# A nanobody against the QsdR regulatory protein of Aquisalimonas

The starting design was a 118-residue nanobody that lay across a mostly helical surface of its target, the QsdR TetR regulatory C-terminal domain-containing protein from Aquisalimonas.

Target sequence: MTTETRQPGVGADGPETSAGQRYAAILRQARSMFLAQERLDIGEIAGRLGLSRITIYRHMGNREHLVSEVLWSLSRDTLERARADARAADEPGFIGVYRRYNQYLGESAAFLQFLREESAFALRLLTRPDGAVRVRLMAALQELLEEDAHQNGRQLHLDTQTLAYVIVCIGESYLYPLIAMHNEPDLDRATEVVDLLLRP

Starting design: QVQLVESGGGLVQPGGSLRLSCAASGFTISDYVMTWVRQAPGKGPEWIAVISDERSLIRTDSTKGRFTISRDNAKNTLYLQMTSLKPEDTALYYCAKIDGFFSPGPYRGPGTQVTVSS

The predicted pose of the binder on its target:
């Protein structure tokens, strides 16, 4: 994630708004709409913010990038919440966090509705090897594995980069094919498999 | 400490009305998407209404036109106005704060029982 090109602002900054502040406002609006189970439509976002469609495109690039940013923003917050809850339950290791992350993801009506309503788009967006959400999630999981090994003395059989990749693949296997077959996701099983993978 | 406390449930005859309230503390409800969920015995949870900054949305066909979600930001309170109640509306009703991909698990209230019977 080192080369995402941020388009220049429209050349008209508000007196109190930088390009970064406008980006944040667009993202906040889109997050709220996604969580309310609305399809993310550029025109609707523009209308609610009193901005032109061109302004939205200049800050966000395209719909795919907007949706990627919303999904990562929500995933990051969900992972951070899972970390806090795991710590509060005295289960701060990787598997305690991962189990909660998967539970929260699998119980999200907004996320599951997105996967069902926009299946082909979601699959392309979330499983591409160079996809922004996927790359960022792998990096976050790798960091969690390194923390667990350091702080809790967990012995790992593979390097953390390889483990994070495999864990992401396991999660994808219990999520996306099942949704495409109109079955419920089985993220509890994904957690069980990852737990076995991480045992000494 | 985040708390949600529902009230306004009870026993009502078919065709009746109830207004459910959800008093929130420990956070500002206007900063989050809020939802009403119901769970009838032996059934899974049903997400019946959501509200965000910009609009309310009733999600189930069976409650469309009969239930209205709203909130009073000054009182930090969420409401569900229910009319033309039917026996199939009998359930535990609870509100929840939606945060990330988060389910309404620990950030929901204990619920208020609505029972519709003759």
């Amino acid at each position: 994630m080192t080369t995402e090109t941020r388009q220049p602002g429209v050349g008209a900054d508000g007196p109190e708004t930088s390009a970064g502040q406008r980006y944040a406002a667009i993202l906040r609006q889109a997050r709220s709409m996604f969580l309310a189970q609305e399809r993310l439509d550029i025109g609707e976002i523009a209308g609610r913010l009193g901005l032109s469609r061109i302004t939205i495109y200049r800050h966000m690039g395209n719909r795919e990038h907007l949706v990627s940013e919303v999904l990562w923003s929500l995933s990051r917050d969900t992972l951070e919440r899972a970390r806090a809850d795991a710590r509060a339950a005295d289960e701060p290791g990787f598997i305690g966090v991962y189990r909660r992350y998967n539970q929260y993801l699998g119980e999200s009506a907004a996320f599951l509705q997105f996967l069902r309503e926009e299946s082909a788009f979601a699959l392309r967006l979330l499983t591409r090897p160079d996809g922004a959400v996927r790359v960022r999630l792998m990096a976050a999981l790798q960091e969690l594995l390194e923390e667990d090994a350091h702080q809790n003395g967990r012995q790992l059989h593979l390097d953390t980069q390889t483990l994070a990749y495999v864990i992401v693949c396991i999660g994808e296997s219990y999520l996306y094919p099942l949704i495409a077959m109109h079955n419920e996701p089985d993220l509890d099983r994904a957690t069980e498999v990852v737990d076995l993978l991480l045992r000494p | 400490q985040v708390q949600l406390v529902e009230s306004g449930g009870g026993l009502v005859q078919p065709g009746g009305s109830l207004r459910l309230s959800c008093a929130a503390s420990g956070f500002t409800i206007s900063d989050y998407v809020m939802t009403w969920v119901r769970q009838a015995p032996g059934k899974g949870p049903e997400w019946i209404a959501v509200i965000s900054d910009e609009r309310s949305l009733i999600r189930t066909d069976s409650t469309k036109g009969r239930f209205t979600i709203s909130r009073d930001n000054a009182k930090n309170t969420l409401y569900l106005q229910m009319t033309s109640l039917k026996p199939e509306d009998t359930a535990l009703y609870y509100c929840a704060k939606i945060d990330g991909f988060f389910s309404p698990g620990p950030y929901r209230g204990p619920g208020t029982q609505v029972t519709v019977s003759s």

Numbering runs sequentially along each chain rather than by an antibody scheme, and residues belong to the binder unless marked as the target's. All structures and binding effects described here were computed, and none is an experimental finding.

In CDR3, Phe101 sat among target Phe34, Leu71, Leu74, Leu105 and Phe111, while Tyr107 hydrogen-bonded to target Arg81. Val33 of CDR1 rested on target Ser32 and Leu35. CDR2 faced target Ala36, Gln37, Glu38 and Arg48, and framework Trp47 met target Ala109. Each trial was compared with the parent sequence, the best design up to that point.

## The polar contacts of CDR2 and CDR3

In trial 1, R55K+G100D gave weaker predicted binding. Arg55 had formed a salt bridge with target Glu38, and Gly100 had grazed target Leu35, Leu74 and Thr78. The variant could not be placed reliably, so neither change could be singled out.

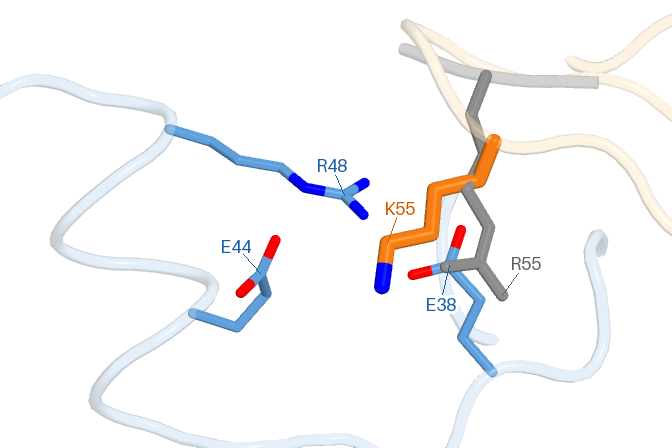
R55K near target Glu38, Glu44 and Arg48, with the old side chain gray, the new one orange and target residues blue. These views use one predicted model apiece and draw its polar contacts as dashes; the description keeps to bonds found in a majority of the models.

Trial 2, R55V+R59N, was predicted to be deleterious. Valine could not keep the salt bridge to target Glu38, and asparagine shortened a side chain that had rested on target Gln37. Either might have mattered, but no dependable pose emerged.

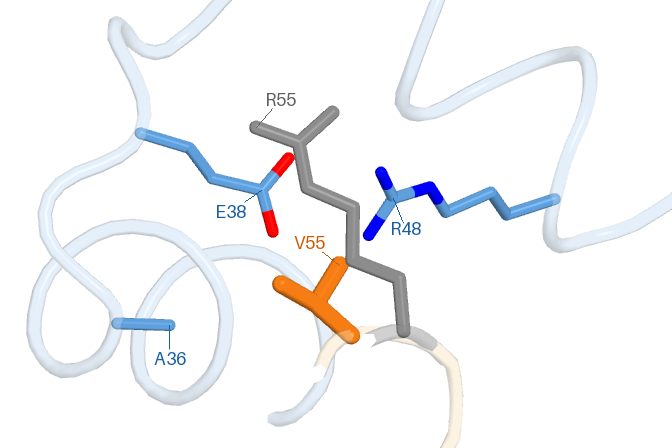
R55V beside target Ala36, Glu38 and Arg48.

With S103K+Y107Q in trial 3, predicted binding was weaker. Ser103 had made no lasting contact, whereas Tyr107 had both packed against and hydrogen-bonded to target Arg81. The pose became uncertain, leaving the cause unresolved.

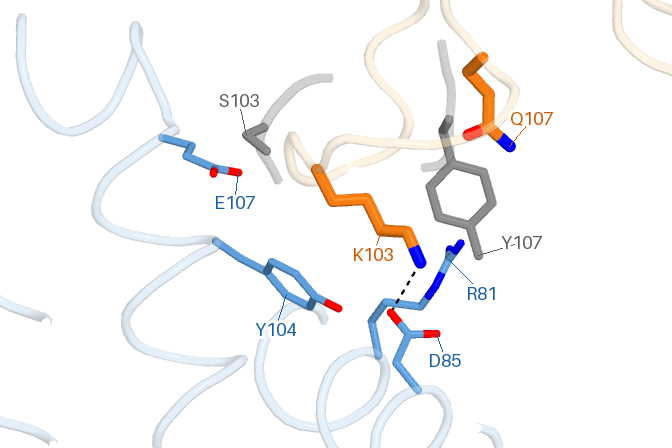
S103K+Y107Q with target Arg81, Asp85, Tyr104 and Glu107.

Trial 4 combined V33Q+R55P+Y107F and weakened predicted binding. Glutamine may have crowded target Ser32 and Leu35, proline removed the charge facing target Glu38, and phenylalanine lacked tyrosine's hydroxyl. The variant had no reliable pose, and these effects could not be separated.

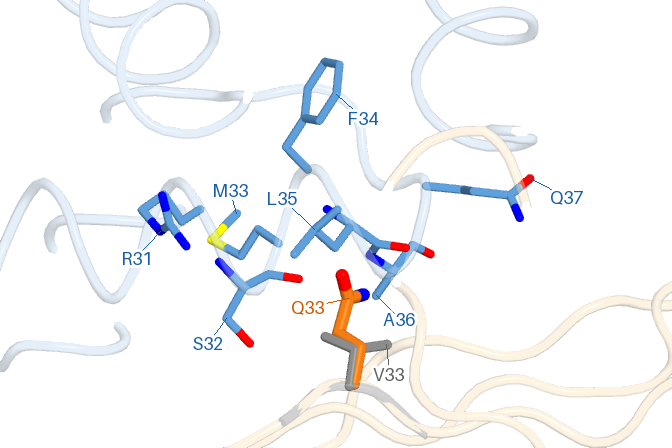
V33Q, overlaid on the parent's pose, along target Arg31 to Gln37.

R55E alone, in trial 5, was predicted to be deleterious. Arg55 had paired with target Glu38 while lying near the like charge of target Arg48. Reversing its charge plausibly brought repulsion from the target glutamate, although the new arrangement was uncertain.

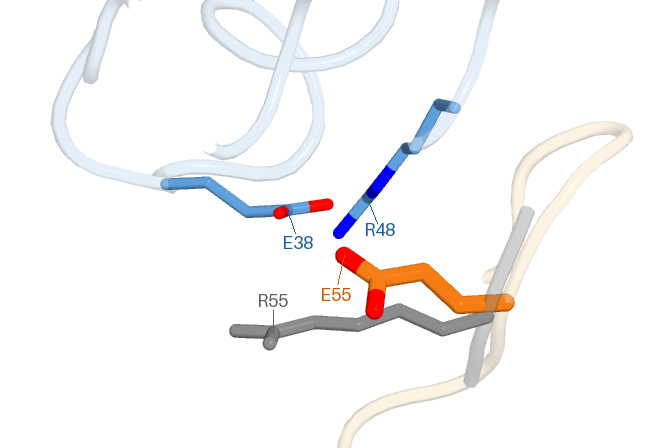
R55E, overlaid on the parent's pose, near target Glu38 and Arg48.

Trial 6, E54K+G100D+F102A, gave stronger predicted binding and became the parent sequence. Asp100 formed a salt bridge with target Arg81, and Ala102 touched that arginine while keeping the contact with target Tyr104. Lys54 gave up the packing that Glu54 had made on target Arg48. Elsewhere, Asp99 gained a backbone hydrogen bond to target Arg31, and Phe101 lost its contact with target Leu71 and its backbone bond to target Ser108. The new ion pair probably helped, but G100D had also been present in trial 1, so the accompanying changes mattered.

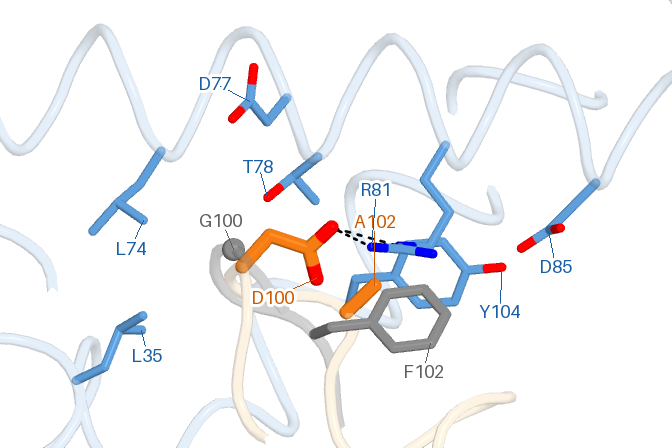
G100D+F102A among target Asp77, Thr78, Arg81 and Tyr104.

## Around target Ser32 and Arg81

Predicted binding was much weaker with V33Y+D99Y in trial 7. Val33 had fitted against target Ser32, Leu35 and Ala36, and Asp99 had made the backbone bond to target Arg31. No trustworthy pose was found. An aromatic ring may have been too large at position 33, though that change was not tested alone.

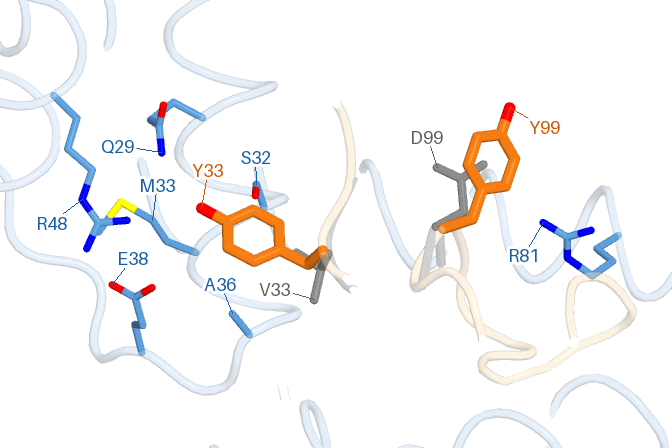
V33Y+D99Y, overlaid on the parent's pose, with target Ser32, Ala36 and Arg81.

Trial 8, D53L+K54N, was predicted to be neutral and was not kept. Asp53 had only brushed target Gln29, and Lys54 had lacked a steady partner. Leu53 packed against target Arg28 and Ser32, with a backbone bond to the latter, while Asn54 hydrogen-bonded to target Gln29 and touched target Arg48. Asp31 also gained a salt bridge with target Arg28. Why these additions brought no advantage was unclear.

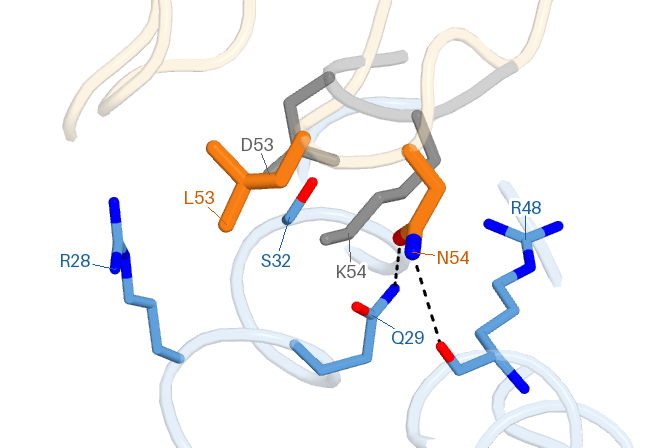
D53L+K54N facing target Arg28, Gln29, Ser32 and Arg48.

G105H weakened predicted binding in trial 9. Where glycine had made no steady contact, histidine hydrogen-bonded to target Arg81, and Asp99 gained a salt bridge to the same residue. These contacts did not explain the result. The loop may have depended on glycine's backbone freedom.

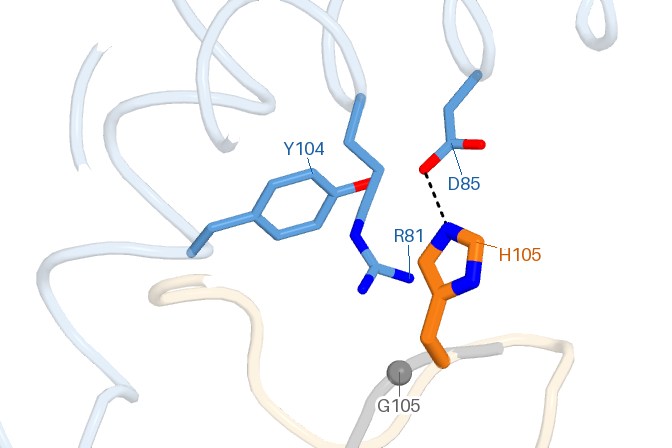
G105H near target Arg81, Asp85 and Tyr104.

In trial 10, V33A was predicted to be beneficial and was carried forward. Alanine still packed against target Ser32 and Leu35 and added a backbone hydrogen bond to that serine. Ser52 gained a hydrogen bond to target Arg48, Asp31 met target Arg28, and Leu57 met target Gln37, while Tyr107 left target Arg81. The smaller side chain probably let CDR1 and CDR2 settle closer to the target.

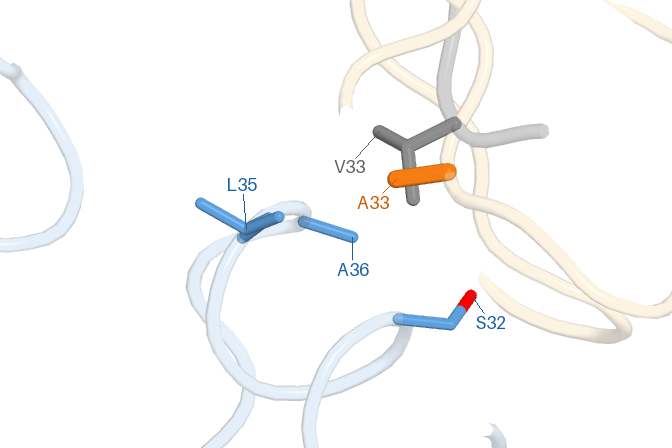
V33A against target Ser32, Leu35 and Ala36.

## The surroundings of target Arg48 and Arg81

Trial 11 introduced K54W, and predicted binding was weaker. Tryptophan lay against target Arg48, which lysine had hardly reached, but Ser52 lost its bond to that arginine and Ala33 its packing on target Ser32. The bulky ring seemed to gain contact at its neighbours' expense.

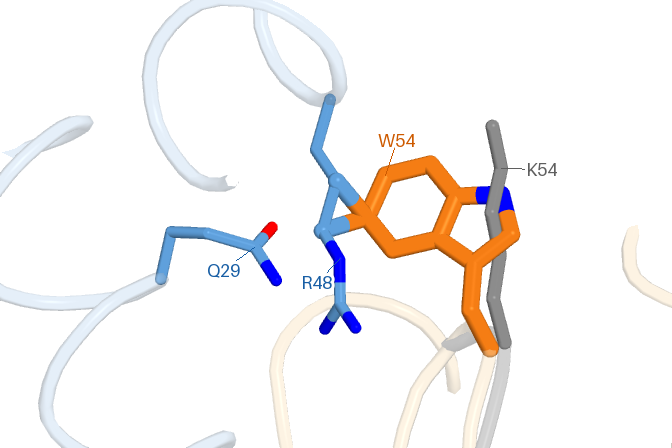
K54W beside target Gln29 and Arg48.

D100Q+G105D, in trial 12, was predicted to be strongly deleterious. Asp100 had packed against target Asp77 and Thr78 and paired with target Arg81, whereas Gln100 merely rested on the arginine. Asp105, like glycine before it, only skimmed target Arg81. The missing salt bridge was a likely cause, although replacing Gly105 may have added to the cost.

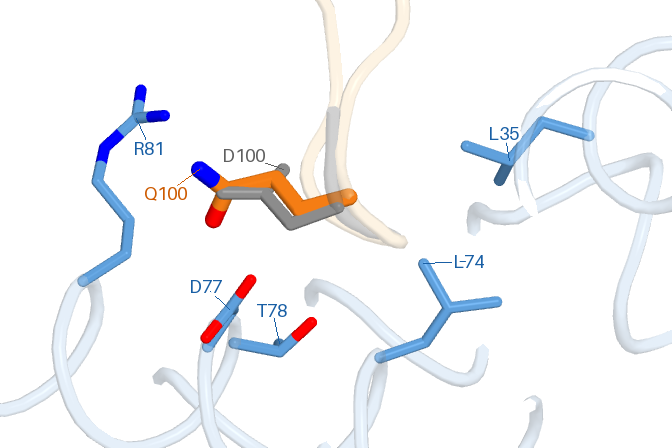
D100Q among target Leu74, Asp77, Thr78 and Arg81.

Trial 13, R55K+Y107E, made predicted binding much stronger and supplied the new parent sequence. Lys55 packed against target Glu38 as arginine had, despite lying near the positive target Arg48. Neither tyrosine nor glutamate at 107 had a steady partner. The gains appeared elsewhere in CDR2: Asp53 formed a hydrogen bond to target Gln29 and a salt bridge to target Arg48, which Lys54 now touched.

Lysine may have allowed the loop to reseat, and glutamate may have suited the charge of target Arg81 from a distance, but neither change was isolated. R55K had also been part of trial 1, in a different sequence context.

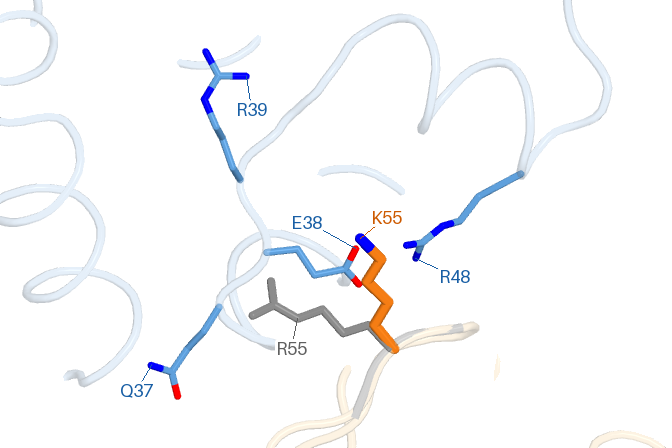
R55K with target Gln37, Glu38, Arg39 and Arg48.

With K54G+L57I+D100G in trial 14, predicted binding became much weaker. Gly54 lost touch with target Arg48, Ile57 barely reached target Gln37, and Gly100 could not pair with target Arg81. The hydrogen bonds from Ser52 to target Arg48 and from Asp53 to target Gln29 also disappeared. As in trial 12, removing Asp100 accompanied a large decline, though here CDR2 was disturbed too.

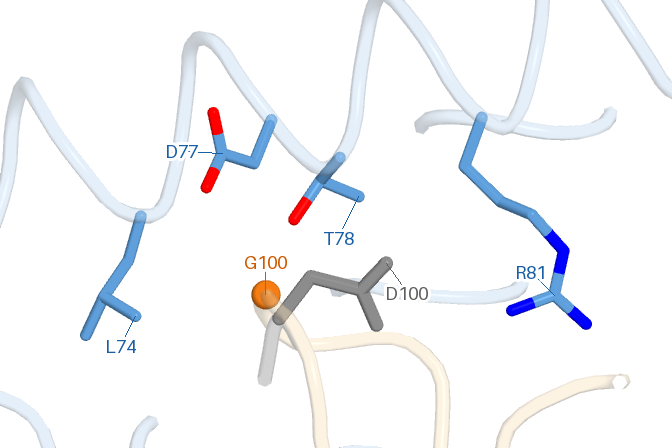
D100G near target Leu74, Asp77, Thr78 and Arg81.

## The stretch from target Arg31 to Glu38

Trial 15, Y32Q+A33D+S52Y, was predicted to be strongly deleterious. Tyr32 had scarcely touched the target, but Ala33 had sat against target Leu35 and Ala36, and Ser52 had hydrogen-bonded to target Glu38 and Arg48. The variant could not be positioned with confidence. A charge at the nonpolar contact and a ring in serine's place were both plausible causes.

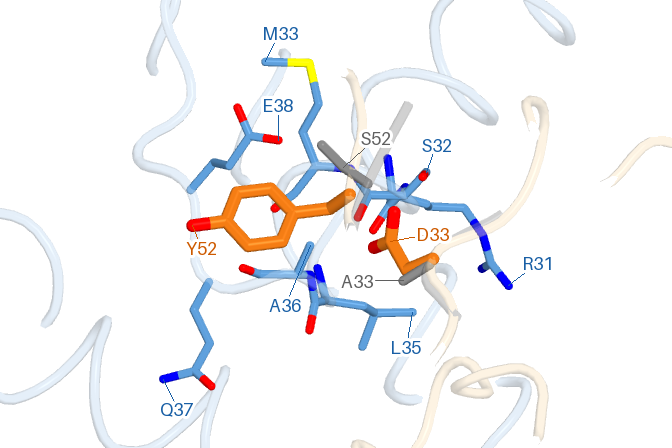
A33D+S52Y, overlaid on the parent's pose, along target Ser32, Leu35, Ala36 and Glu38.

In trial 16, S52N+R59G+G105R gave much weaker predicted binding. Asn52 touched target Ala36 and kept the bond to target Glu38, but not the one to target Arg48. Gly59 lost the hydrogen bond to target Gln37. New packing of Arg105 on target Tyr104 and Phe101 on target Leu35 apparently could not offset the lost bonds or the replacement of Gly105.

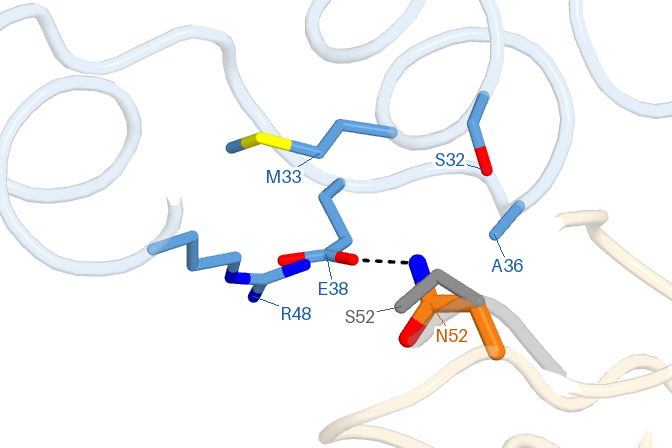
S52N beside target Ala36, Glu38 and Arg48.

D99E, in trial 17, was predicted to be deleterious. Glutamate kept the backbone bond to target Arg31 but lost the salt bridge that aspartate had made with it. In CDR2, Asp53 lost its links to target Gln29 and Arg48, and Arg59 its bond to target Gln37. One extra methylene appeared to disturb the fit well beyond its own site.

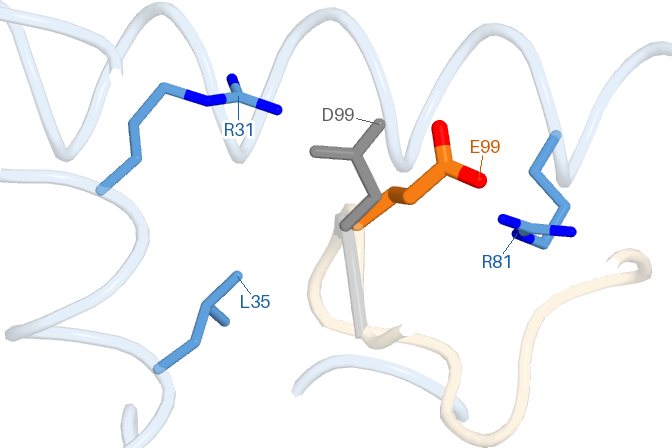
D99E with target Arg31, Leu35 and Arg81.

## The interface as a whole

The best design came from trial 13 and carried V33A+E54K+R55K+G100D+F102A+Y107E. Its interface was modelled with confidence, and its predicted binding was much stronger than that of the starting design.

Final design: QVQLVESGGGLVQPGGSLRLSCAASGFTISDYAMTWVRQAPGKGPEWIAVISDKKSLIRTDSTKGRFTISRDNAKNTLYLQMTSLKPEDTALYYCAKIDDFASPGPERGPGTQVTVSS

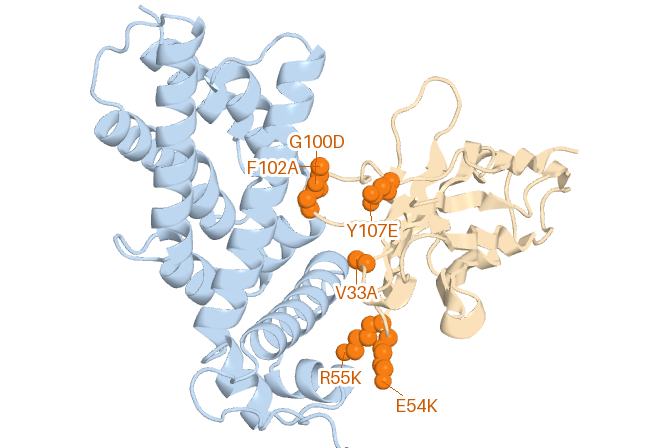
The final complex, with the target pale blue, the binder pale orange and side chains that differ from the start as orange spheres.

The predictions favored a hydrophobic centre bordered by short polar side chains. Phe101 lay among target Phe34, Leu74, Leu105 and Phe111, with further packing from Trp47, Val50 and Ile98, although none of these binder positions was varied. Beside it, the preferred residues were aspartate at 99 for target Arg31 and aspartate at 100 for target Arg81. Alanine sufficed at 102 and was favored over valine at 33.

In CDR2, the predictions favored a small hydrogen-bonding serine at 52 for target Glu38 and Arg48, aspartate at 53 for target Gln29 and Arg48, and arginine at 59 for target Gln37. Lys55 and Glu107 were supported only as a pair.

The changes to avoid, some judged only in combination, were bulk or charge at 33, larger residues at 52, tryptophan at 54, an acid at 55, a longer acid at 99, loss of the charge at 100 and replacement of Gly105. Added contacts alone were a poor guide to predicted binding, especially when they displaced existing hydrogen bonds.